The target is the Rho-binding antiterminator from Thiomicrorhabdus.

Target sequence: MPISCHLYDQLEIAAMHKRKLKLVFKDPNHPFHNRIVSVQDLQTRNSQEYALTENGETIALEGLDRLETVS

Starting nanobody binder, numbered sequentially along the chain: QVQLVESGGGLVQPGGSLRLSCAASGSAFSLLAMGWYRQAPGKQRELVAHINSSGSTNYADSVKGRFTISRDNAKNTVYLQMNSLKPEDTAVYYCNEVIFTGNGIRGYGGGGYGSWGQGTQVTVSS

Here is the predicted structure of the unmutated complex.
């Protein structure tokens, strides 16, 4: 299920500004739940969204609940 | 779309070595995290090694120290050097993308299910 347009826009803006974000997933067992990442790129494939991190990981964004900025 | 062709398999004695190749076609190969999977008869396909787009690698415990994954982005190719082969390594080996999900690591399973190659058979037998 695709993420909301709002979350996608937030990810896109953070990637453009090279800001770190905390990923908060609905499932706390998601390996990237509460992880702070720098998103290098976003990809959409078959209406599903993926984030490419600075460390070269590809993360399915299905189940992303919210983003938290890192001050 | 990315198309994948595995090669380099064969029959080898225990303790032997093989080098597998995975030729990818299409654009954006250098951005993908790539992995080698294997499937023995009657078993589920399992990830044995992967390499991120940055070059960082990870291995299943069963192959750690014996297998080495590498990539050549100029040739759109991923390699698996397999040393000290054991009969338990007998399987069809496939390459594909690696995606981190809430349900674990998977190959490209949602879109492009036809993107799995035919694989390359590795048989380790005396």
């Amino acid at each position: 299920m695709p993420i909301s347009c709002h979350l996608y826009d937030q990810l896109e803006i953070a990637a453009m500004h090279k800001r770190k974000l905390k990923l908060v997933f609905k499932d706390p067992n998601h390996p990237f739940h509460n992880r702070i990442v720098s998103v290098q790129d976003l990809q959409t494939r078959n209406s599903q969204e993926y984030a490419l991190t600075e460390n070269g990981e590809t993360i399915a964004l299905e189940g992303l609940d919210r983003l938290e900025t890192v001050s | 779309q990315v198309q994948l062709v595995e090669s380099g398999g064969g029959l080898v004695q225990p303790g032997g070595s093989l080098r597998l190749s995975c030729a990818a076609s299409g654009s954006a190969f250098s951005l993908l995290a790539m992995g080698w999977y294997r499937q023995a008869p009657g078993k589920q396909r399992e990830l044995v090694a992967h390499i991120n787009s940055s070059g960082s690698t990870n291995y299943a415990d069963s192959v750690k120290g014996r297998f080495t994954i590498s990539r050549d982005n100029a040739k759109n190719t991923v390699y698996l050097q397999m040393n000290s082969l054991k009969p338990e390594d007998t399987a069809v080996y496939y390459c594909n993308e690696v995606i981190f999900t809430g349900n674990g690591i998977r190959g490209y399973g949602g879109g492009g299910y036809g993107s799995w190659g035919q694989g390359t058979q590795v048989t380790v037998s005396s």

All structures and binding effects described here are computed predictions, and none has been measured in the laboratory.

The first mutant is F100T, in the binder's CDR3 loop. Phe100 rests against the target's Phe32 and Glu57, while its backbone hydrogen-bonds with that of target Thr58 and Ala60. I would call F100T a loss for predicted binding. No reliable binding pose emerges, perhaps because threonine is too small to cover the surface that the ring occupies. The starting design remains the incumbent, the best so far.

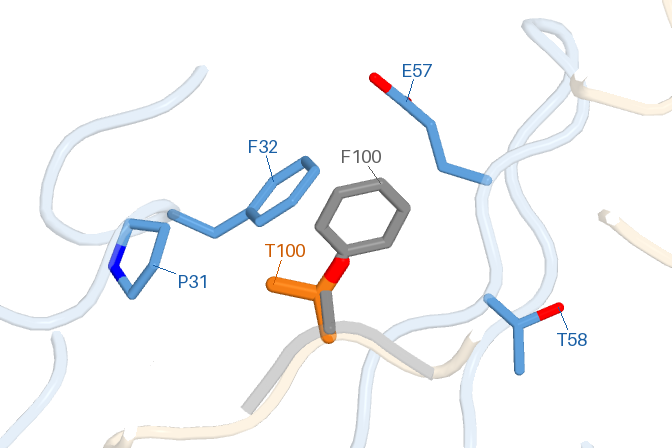
F100T is shown near target Pro31, Phe32, Glu57 and Thr58, with the old side chain in gray, the new one in orange and target residues in blue. Each close-up shows one of several predicted models, with close polar atoms joined by dashes; the discussion ignores those that don't recur across predictions.

F100Y adds a hydroxyl to the same ring, which lies against target Phe32 and Glu57. With this change, the binder is expected to bind more tightly. Tyr100 keeps the earlier contacts and also reaches target Pro31. Binder Ala33 gains a backbone hydrogen bond with target Gly56, binder Asn52 shifts from Gly56 to hydrogen-bond with Glu57, and binder Ser54 loses its bond to target Asn55. Tyrosine plausibly preserves the aromatic packing while letting neighboring loops settle more favorably. This mutant becomes the incumbent.

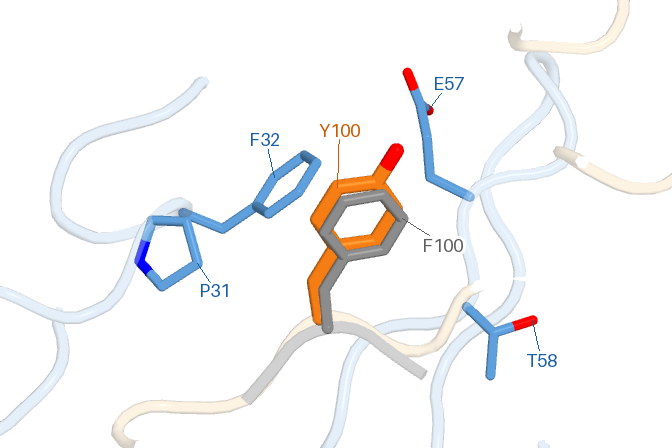
F100Y is shown with target Pro31, Phe32, Glu57 and Thr58.

In L31I+A33G+V98D, binder Leu31 and Val98 start out only grazing target Gly56 and Thr58, respectively, whereas Ala33 bonds to the Gly56 backbone and leans on Glu57. Predicted affinity for this variant falls sharply, and no dependable pose is found. Glycine may loosen the backbone at 33, or aspartate may put a charge in a poorly solvated spot, but the effects cannot be separated.

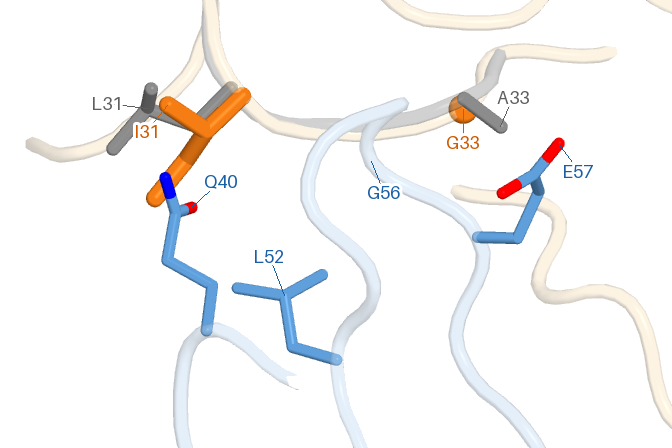
L31I and A33G, overlaid on the incumbent's pose, are shown with target Gln40, Leu52, Gly56 and Glu57.

S54N+Y100N+G112P alters binder Ser54, which brushes target Asn55, Tyr100, which covers target Pro31, Phe32 and Glu57, and Gly112, which has no lasting contact. If we introduce these changes, we see much looser predicted binding. The binder cannot be placed with confidence. Loss of the ring is a likely contributor, given F100T, although the other changes may share the blame.

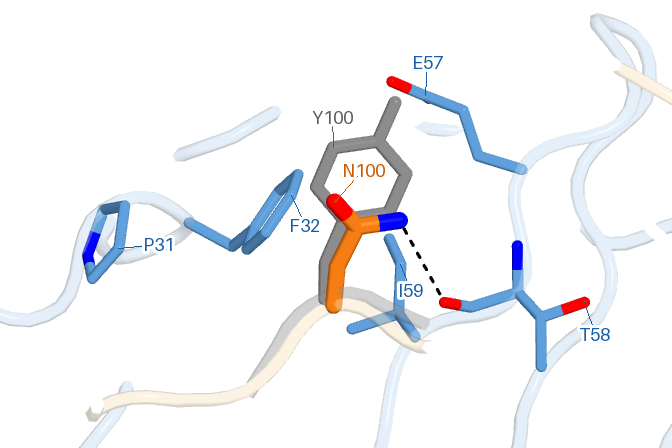
Y100N is shown with target Pro31, Phe32, Glu57, Thr58 and Ile59.

I99S replaces a CDR3 isoleucine that sits against Tyr50 and Thr58, both on target strands. Relative to the incumbent, it makes a far poorer predicted binder, with no well-defined pose. Since this change stands alone, it marks position 99 as important. Serine presumably lacks the nonpolar bulk needed to fill the space beside the target's tyrosine.

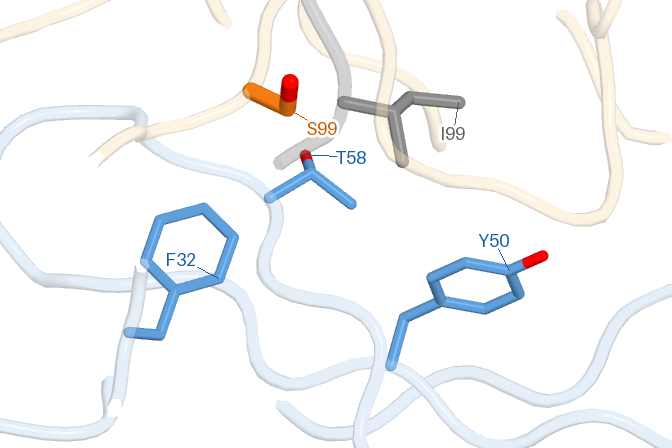
I99S is shown with target Phe32, Tyr50 and Thr58.

L32W+A33Y+G114I enlarges binder Leu32, which skims target Leu52 and Gly56, Ala33, which lies against Gly56 and Glu57, and Gly114, which holds no steady contact. I would call it a heavy loss for predicted binding. The pose becomes uncertain. Large rings in CDR1 could crowd the close backbone approach to Gly56, though no change is tested alone.

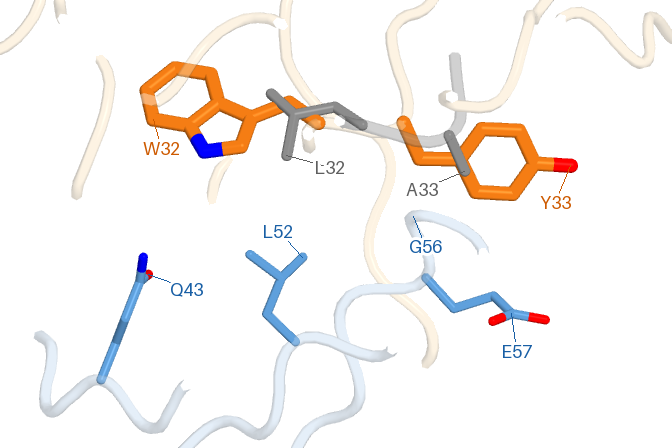
L32W and A33Y are shown with target Gln43, Leu52, Gly56 and Glu57.

N52T changes a CDR2 asparagine that contacts target Asn55 and Glu57 and hydrogen-bonds to the latter. With N52T, the binder is expected to bind less tightly. Thr52 bonds instead to the Asn55 backbone and rests on Gly56. Binder Ala33 and Ser53 lose their bonds to target Gly56 and Asn55, and new contacts from binder Leu31, Ser54 and Gly102 apparently do not compensate. The shorter side chain may be unable to reach Glu57, shifting the loop.

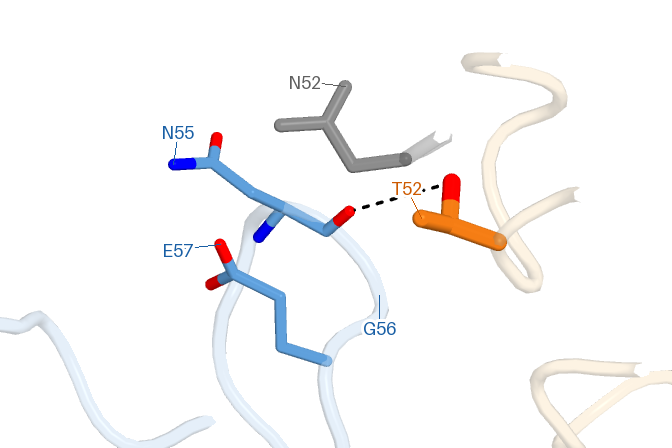
N52T is shown with target Asn55, Gly56 and Glu57.

N52S+Y100F combines another substitute for Asn52, the partner of target Asn55 and Glu57, with removal of the hydroxyl from the ring lying on target Pro31, Phe32 and Glu57. Predicted affinity goes down. Phe100 retains the tyrosine's contacts, including Pro31, so that contact alone does not explain the earlier gain. Ser52 behaves like Thr52, giving up Glu57 as binder Ala33 loses its bond to Gly56. The resemblance implicates position 52, but either change could contribute.

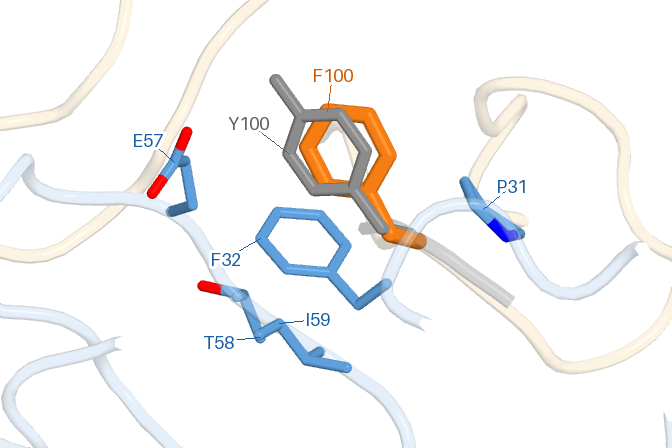
Y100F is shown with target Pro31, Phe32, Glu57, Thr58 and Ile59.

S53R+S54N+I99Y changes binder Ser53, which hydrogen-bonds to the backbone of target Asn55, Ser54, which lightly touches that residue, and Ile99, which sits on target Tyr50 and Thr58. On introducing them, we see far looser modelled binding and no trustworthy pose. Tyrosine may fit poorly in the isoleucine's place, although the larger CDR2 residues could also interfere.

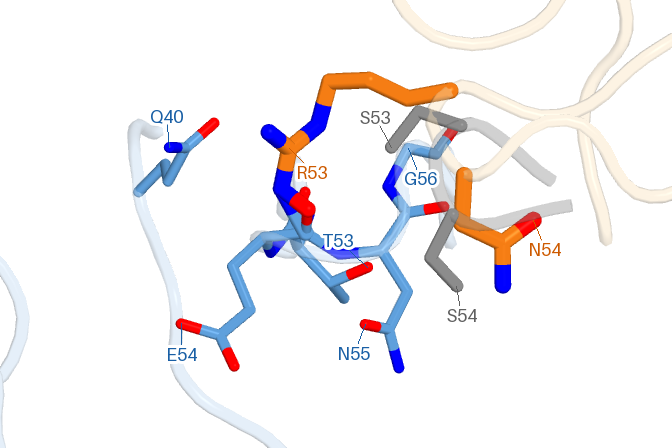
S53R and S54N are shown with target Gln40, Thr53, Glu54, Asn55 and Gly56.

I99R+G102P again replaces the binder's contact with Tyr50 and Thr58, along with a glycine at the fringe of target Asp27, His30 and Pro31. Against the incumbent, this is a much poorer predicted binder. Its placement is unresolved. Arginine would bring charge into a packing site and proline would restrict the backbone, and either might be disruptive.

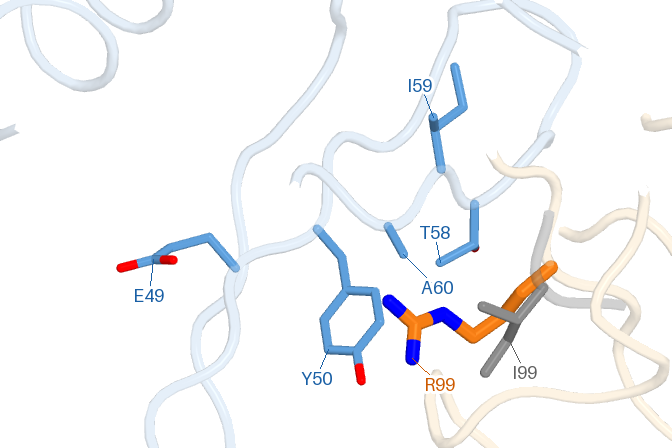
I99R, overlaid on the incumbent's pose, is shown with target Glu49, Tyr50, Thr58, Ile59 and Ala60.

In T101A+G112S+G114Y, binder Thr101 begins against target Ala60, while neither glycine has a persistent partner. I would count this mutant a major loss for predicted binding. No convincing pose results. Alanine removes the threonine's hydroxyl and some bulk, and replacing the glycines might reshape CDR3, but the cause remains open.

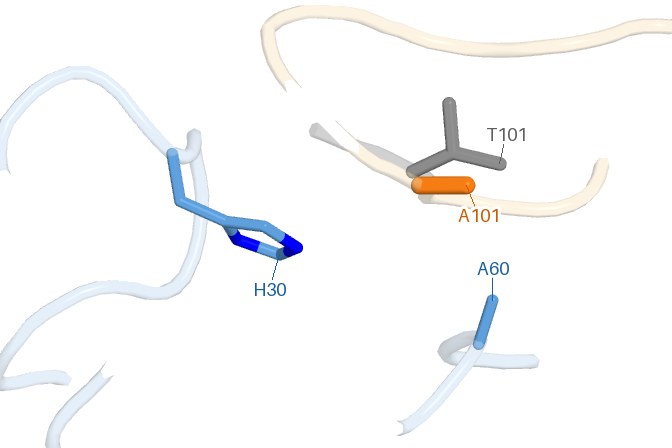
T101A is shown with target His30 and Ala60.

Y100T+G111L+G114D exchanges the ring over target Pro31, Phe32 and Glu57, together with glycines that have no stable contacts. With these changes, the binder is expected to bind far less tightly, and it has no reliable pose. This agrees with the apparent need for an aromatic residue at 100, without clearing the glycine substitutions.

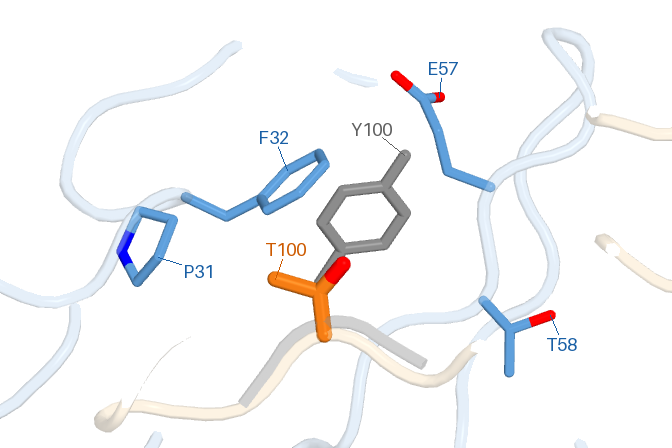
Y100T is shown with target Pro31, Phe32, Glu57 and Thr58.

Y108P+G110L acts on CDR3, where Tyr108 only brushes target Arg45 and Gly110 has no regular partner. Predicted affinity for this variant rises greatly. Leu110 now lies against target Asn46, Pro108 makes no steady contact, and binder Arg106 loses its hydrogen bond to target Tyr50. Leucine may supply useful packing while proline stiffens a glycine-rich loop, but neither can be credited alone. Both changes pass into the new incumbent.

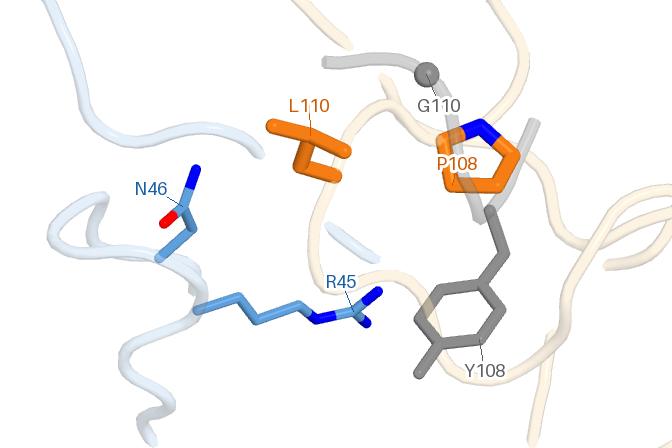
Y108P and G110L are shown with target Arg45 and Asn46.

T101S+G102A+G114A changes binder Thr101, which rests on target Ala60, Gly102, which grazes target Asp27, His30 and Pro31, and Gly114, which has no lasting contact. If we introduce them, we see tighter predicted binding. Ala102 now presses against His30, Ser101 lightly touches His30, Pro31 and Ala60, and Ala114 remains without a partner. The added methyl at 102 and reduced loop flexibility are possible explanations. All three changes are carried forward.

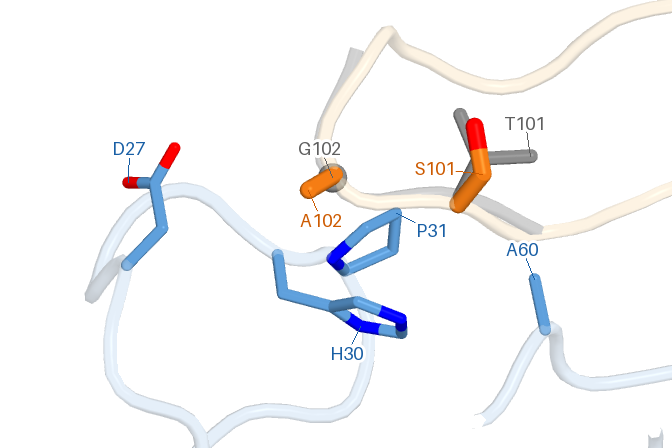
T101S and G102A are shown with target Asp27, His30, Pro31 and Ala60.

G107P replaces a CDR3 glycine, just before Pro108, that has no consistent contact with the target. Relative to the incumbent, it makes a far poorer predicted binder. Pro107 has no steady contact either, but binder Ile105 loses its packing against target Pro31, while Ala102 gains some against Asp27. These small shifts hardly explain so large a loss. The loop may need a backbone shape that proline cannot adopt.

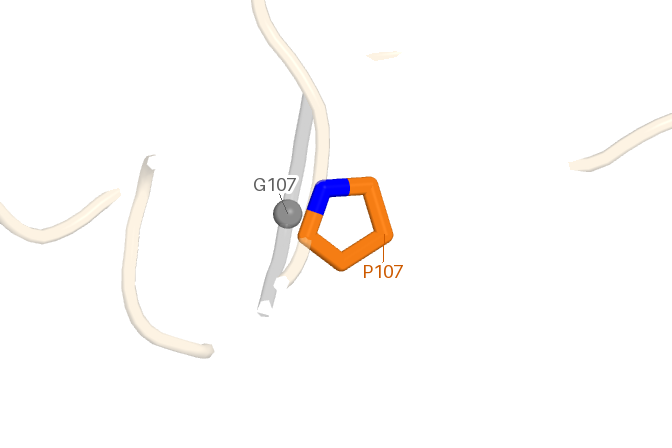
G107P is shown, with no target residue close enough to be drawn.

S101A removes the hydroxyl from a binder serine that skims target His30, Pro31 and Ala60. I would call it a loss for predicted binding. Alanine keeps those light contacts, yet binder Ile105 again parts from Pro31. The hydroxyl, which the original threonine also has, may help to organize the loop.

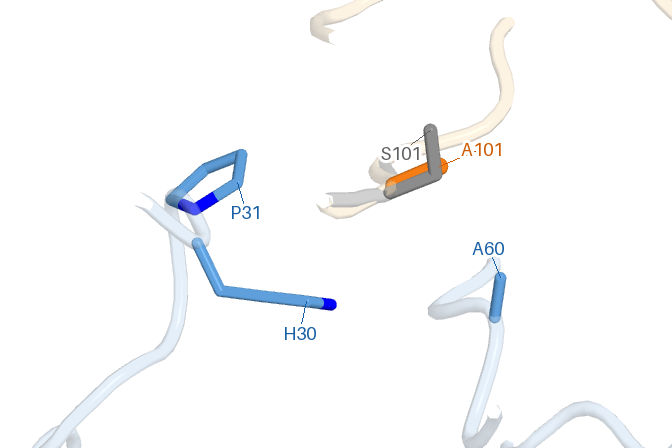
S101A is shown with target His30, Pro31 and Ala60.

S53R, now on its own, replaces a CDR2 serine that hydrogen-bonds to the backbone of target Asn55 and Gly56. With it, the binder is expected to bind less tightly. Arg53 keeps the backbone pairing with Asn55, packs against that residue, and bonds to target Gln40 and the Glu54 backbone, while binder Ala102 gains contact with Asp27. Serine's short-range side-chain bonds are lost, and a long, flexible arginine may be a costly substitute for them.

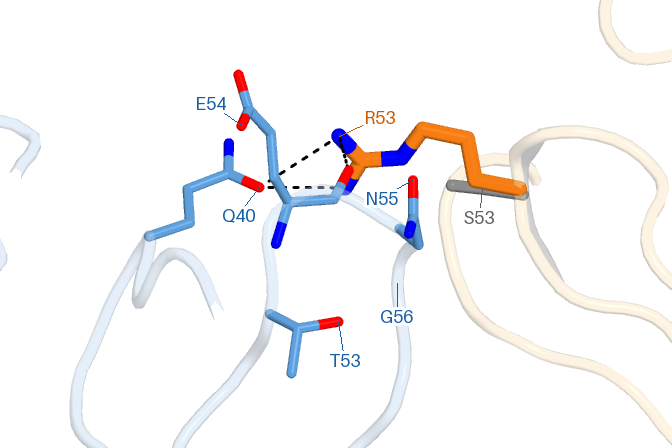
S53R is shown with target Gln40, Thr53, Glu54, Asn55 and Gly56.

E97P+I99T+Y100F alters binder Glu97, which forms a salt bridge with target Arg45, Ile99, which sits on Tyr50 and Thr58, and Tyr100, which covers Pro31, Phe32 and Glu57. Predicted affinity drops steeply, and the pose is no longer credible. Phenylalanine supports a pose in earlier designs, so suspicion falls mainly on the lost charge pair, the proline and the smaller residue at 99.

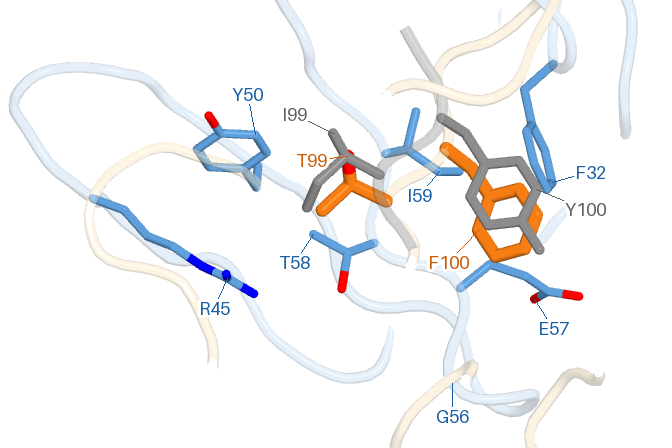
I99T and Y100F, overlaid on the incumbent's pose, are shown with target Phe32, Arg45, Tyr50, Glu57 and Thr58.

S54G+R106E changes binder Ser54, which just reaches target Asn55, and Arg106, which no longer has a steady partner. If we introduce it, we see about the same predicted binding. Gly54 still grazes Asn55 and Glu106 makes no lasting contact. Both positions are probably peripheral, since even a charge reversal is tolerated in this pair. The incumbent stays.

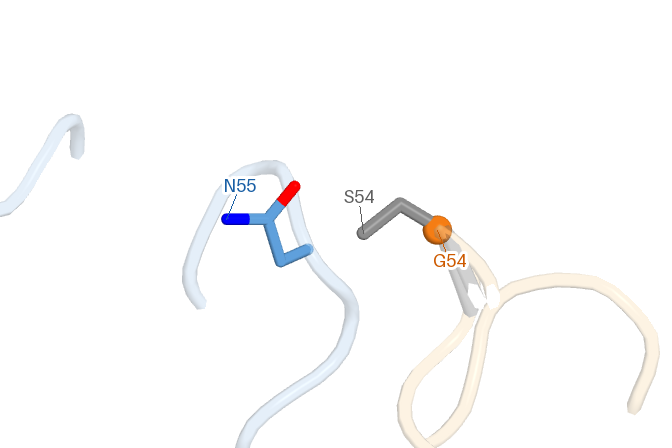
S54G is shown with target Asn55.

The best design overall therefore carries F100Y+T101S+G102A+Y108P+G110L+G114A. It is predicted to bind far better than the starting nanobody, with a confidently modelled interface.

Final sequence: QVQLVESGGGLVQPGGSLRLSCAASGSAFSLLAMGWYRQAPGKQRELVAHINSSGSTNYADSVKGRFTISRDNAKNTVYLQMNSLKPEDTAVYYCNEVIYSANGIRGPGLGGYASWGQGTQVTVSS

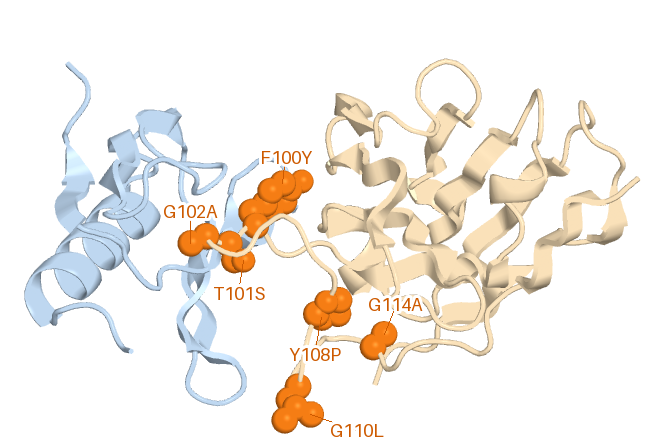
The final complex is shown with the target in pale blue, the binder in pale orange and the side chains that differ from the start as orange spheres.

The predictions favor a binder whose CDR3 backbone pairs with target Thr58 and Ala60, with an aromatic residue at 100, preferably tyrosine, over Pro31, Phe32 and Glu57, and a branched nonpolar isoleucine at 99 against Tyr50 and Thr58. Around the target's Asn55, Gly56 and Glu57, they favor compact binder residues that form close hydrogen bonds: Ala33 through its backbone, Asn52 through its amide, and Ser53 through both backbone and hydroxyl.

The favored CDR3 also has a small hydroxyl-bearing residue at 101, Ala102 against target His30, Ile105 against Pro31, and Pro108 together with Leu110, the latter against Asn46. Binder Glu97 pairs with target Arg45, and binder Tyr113 rests on Arg45 and bonds to Gln43, although neither is tested alone. The predictions argue against small polar residues at 99 or 100, shorter side chains at 52, arginine at 53, alanine at 101 and proline at 107, while positions 54 and 106 appear to leave some freedom.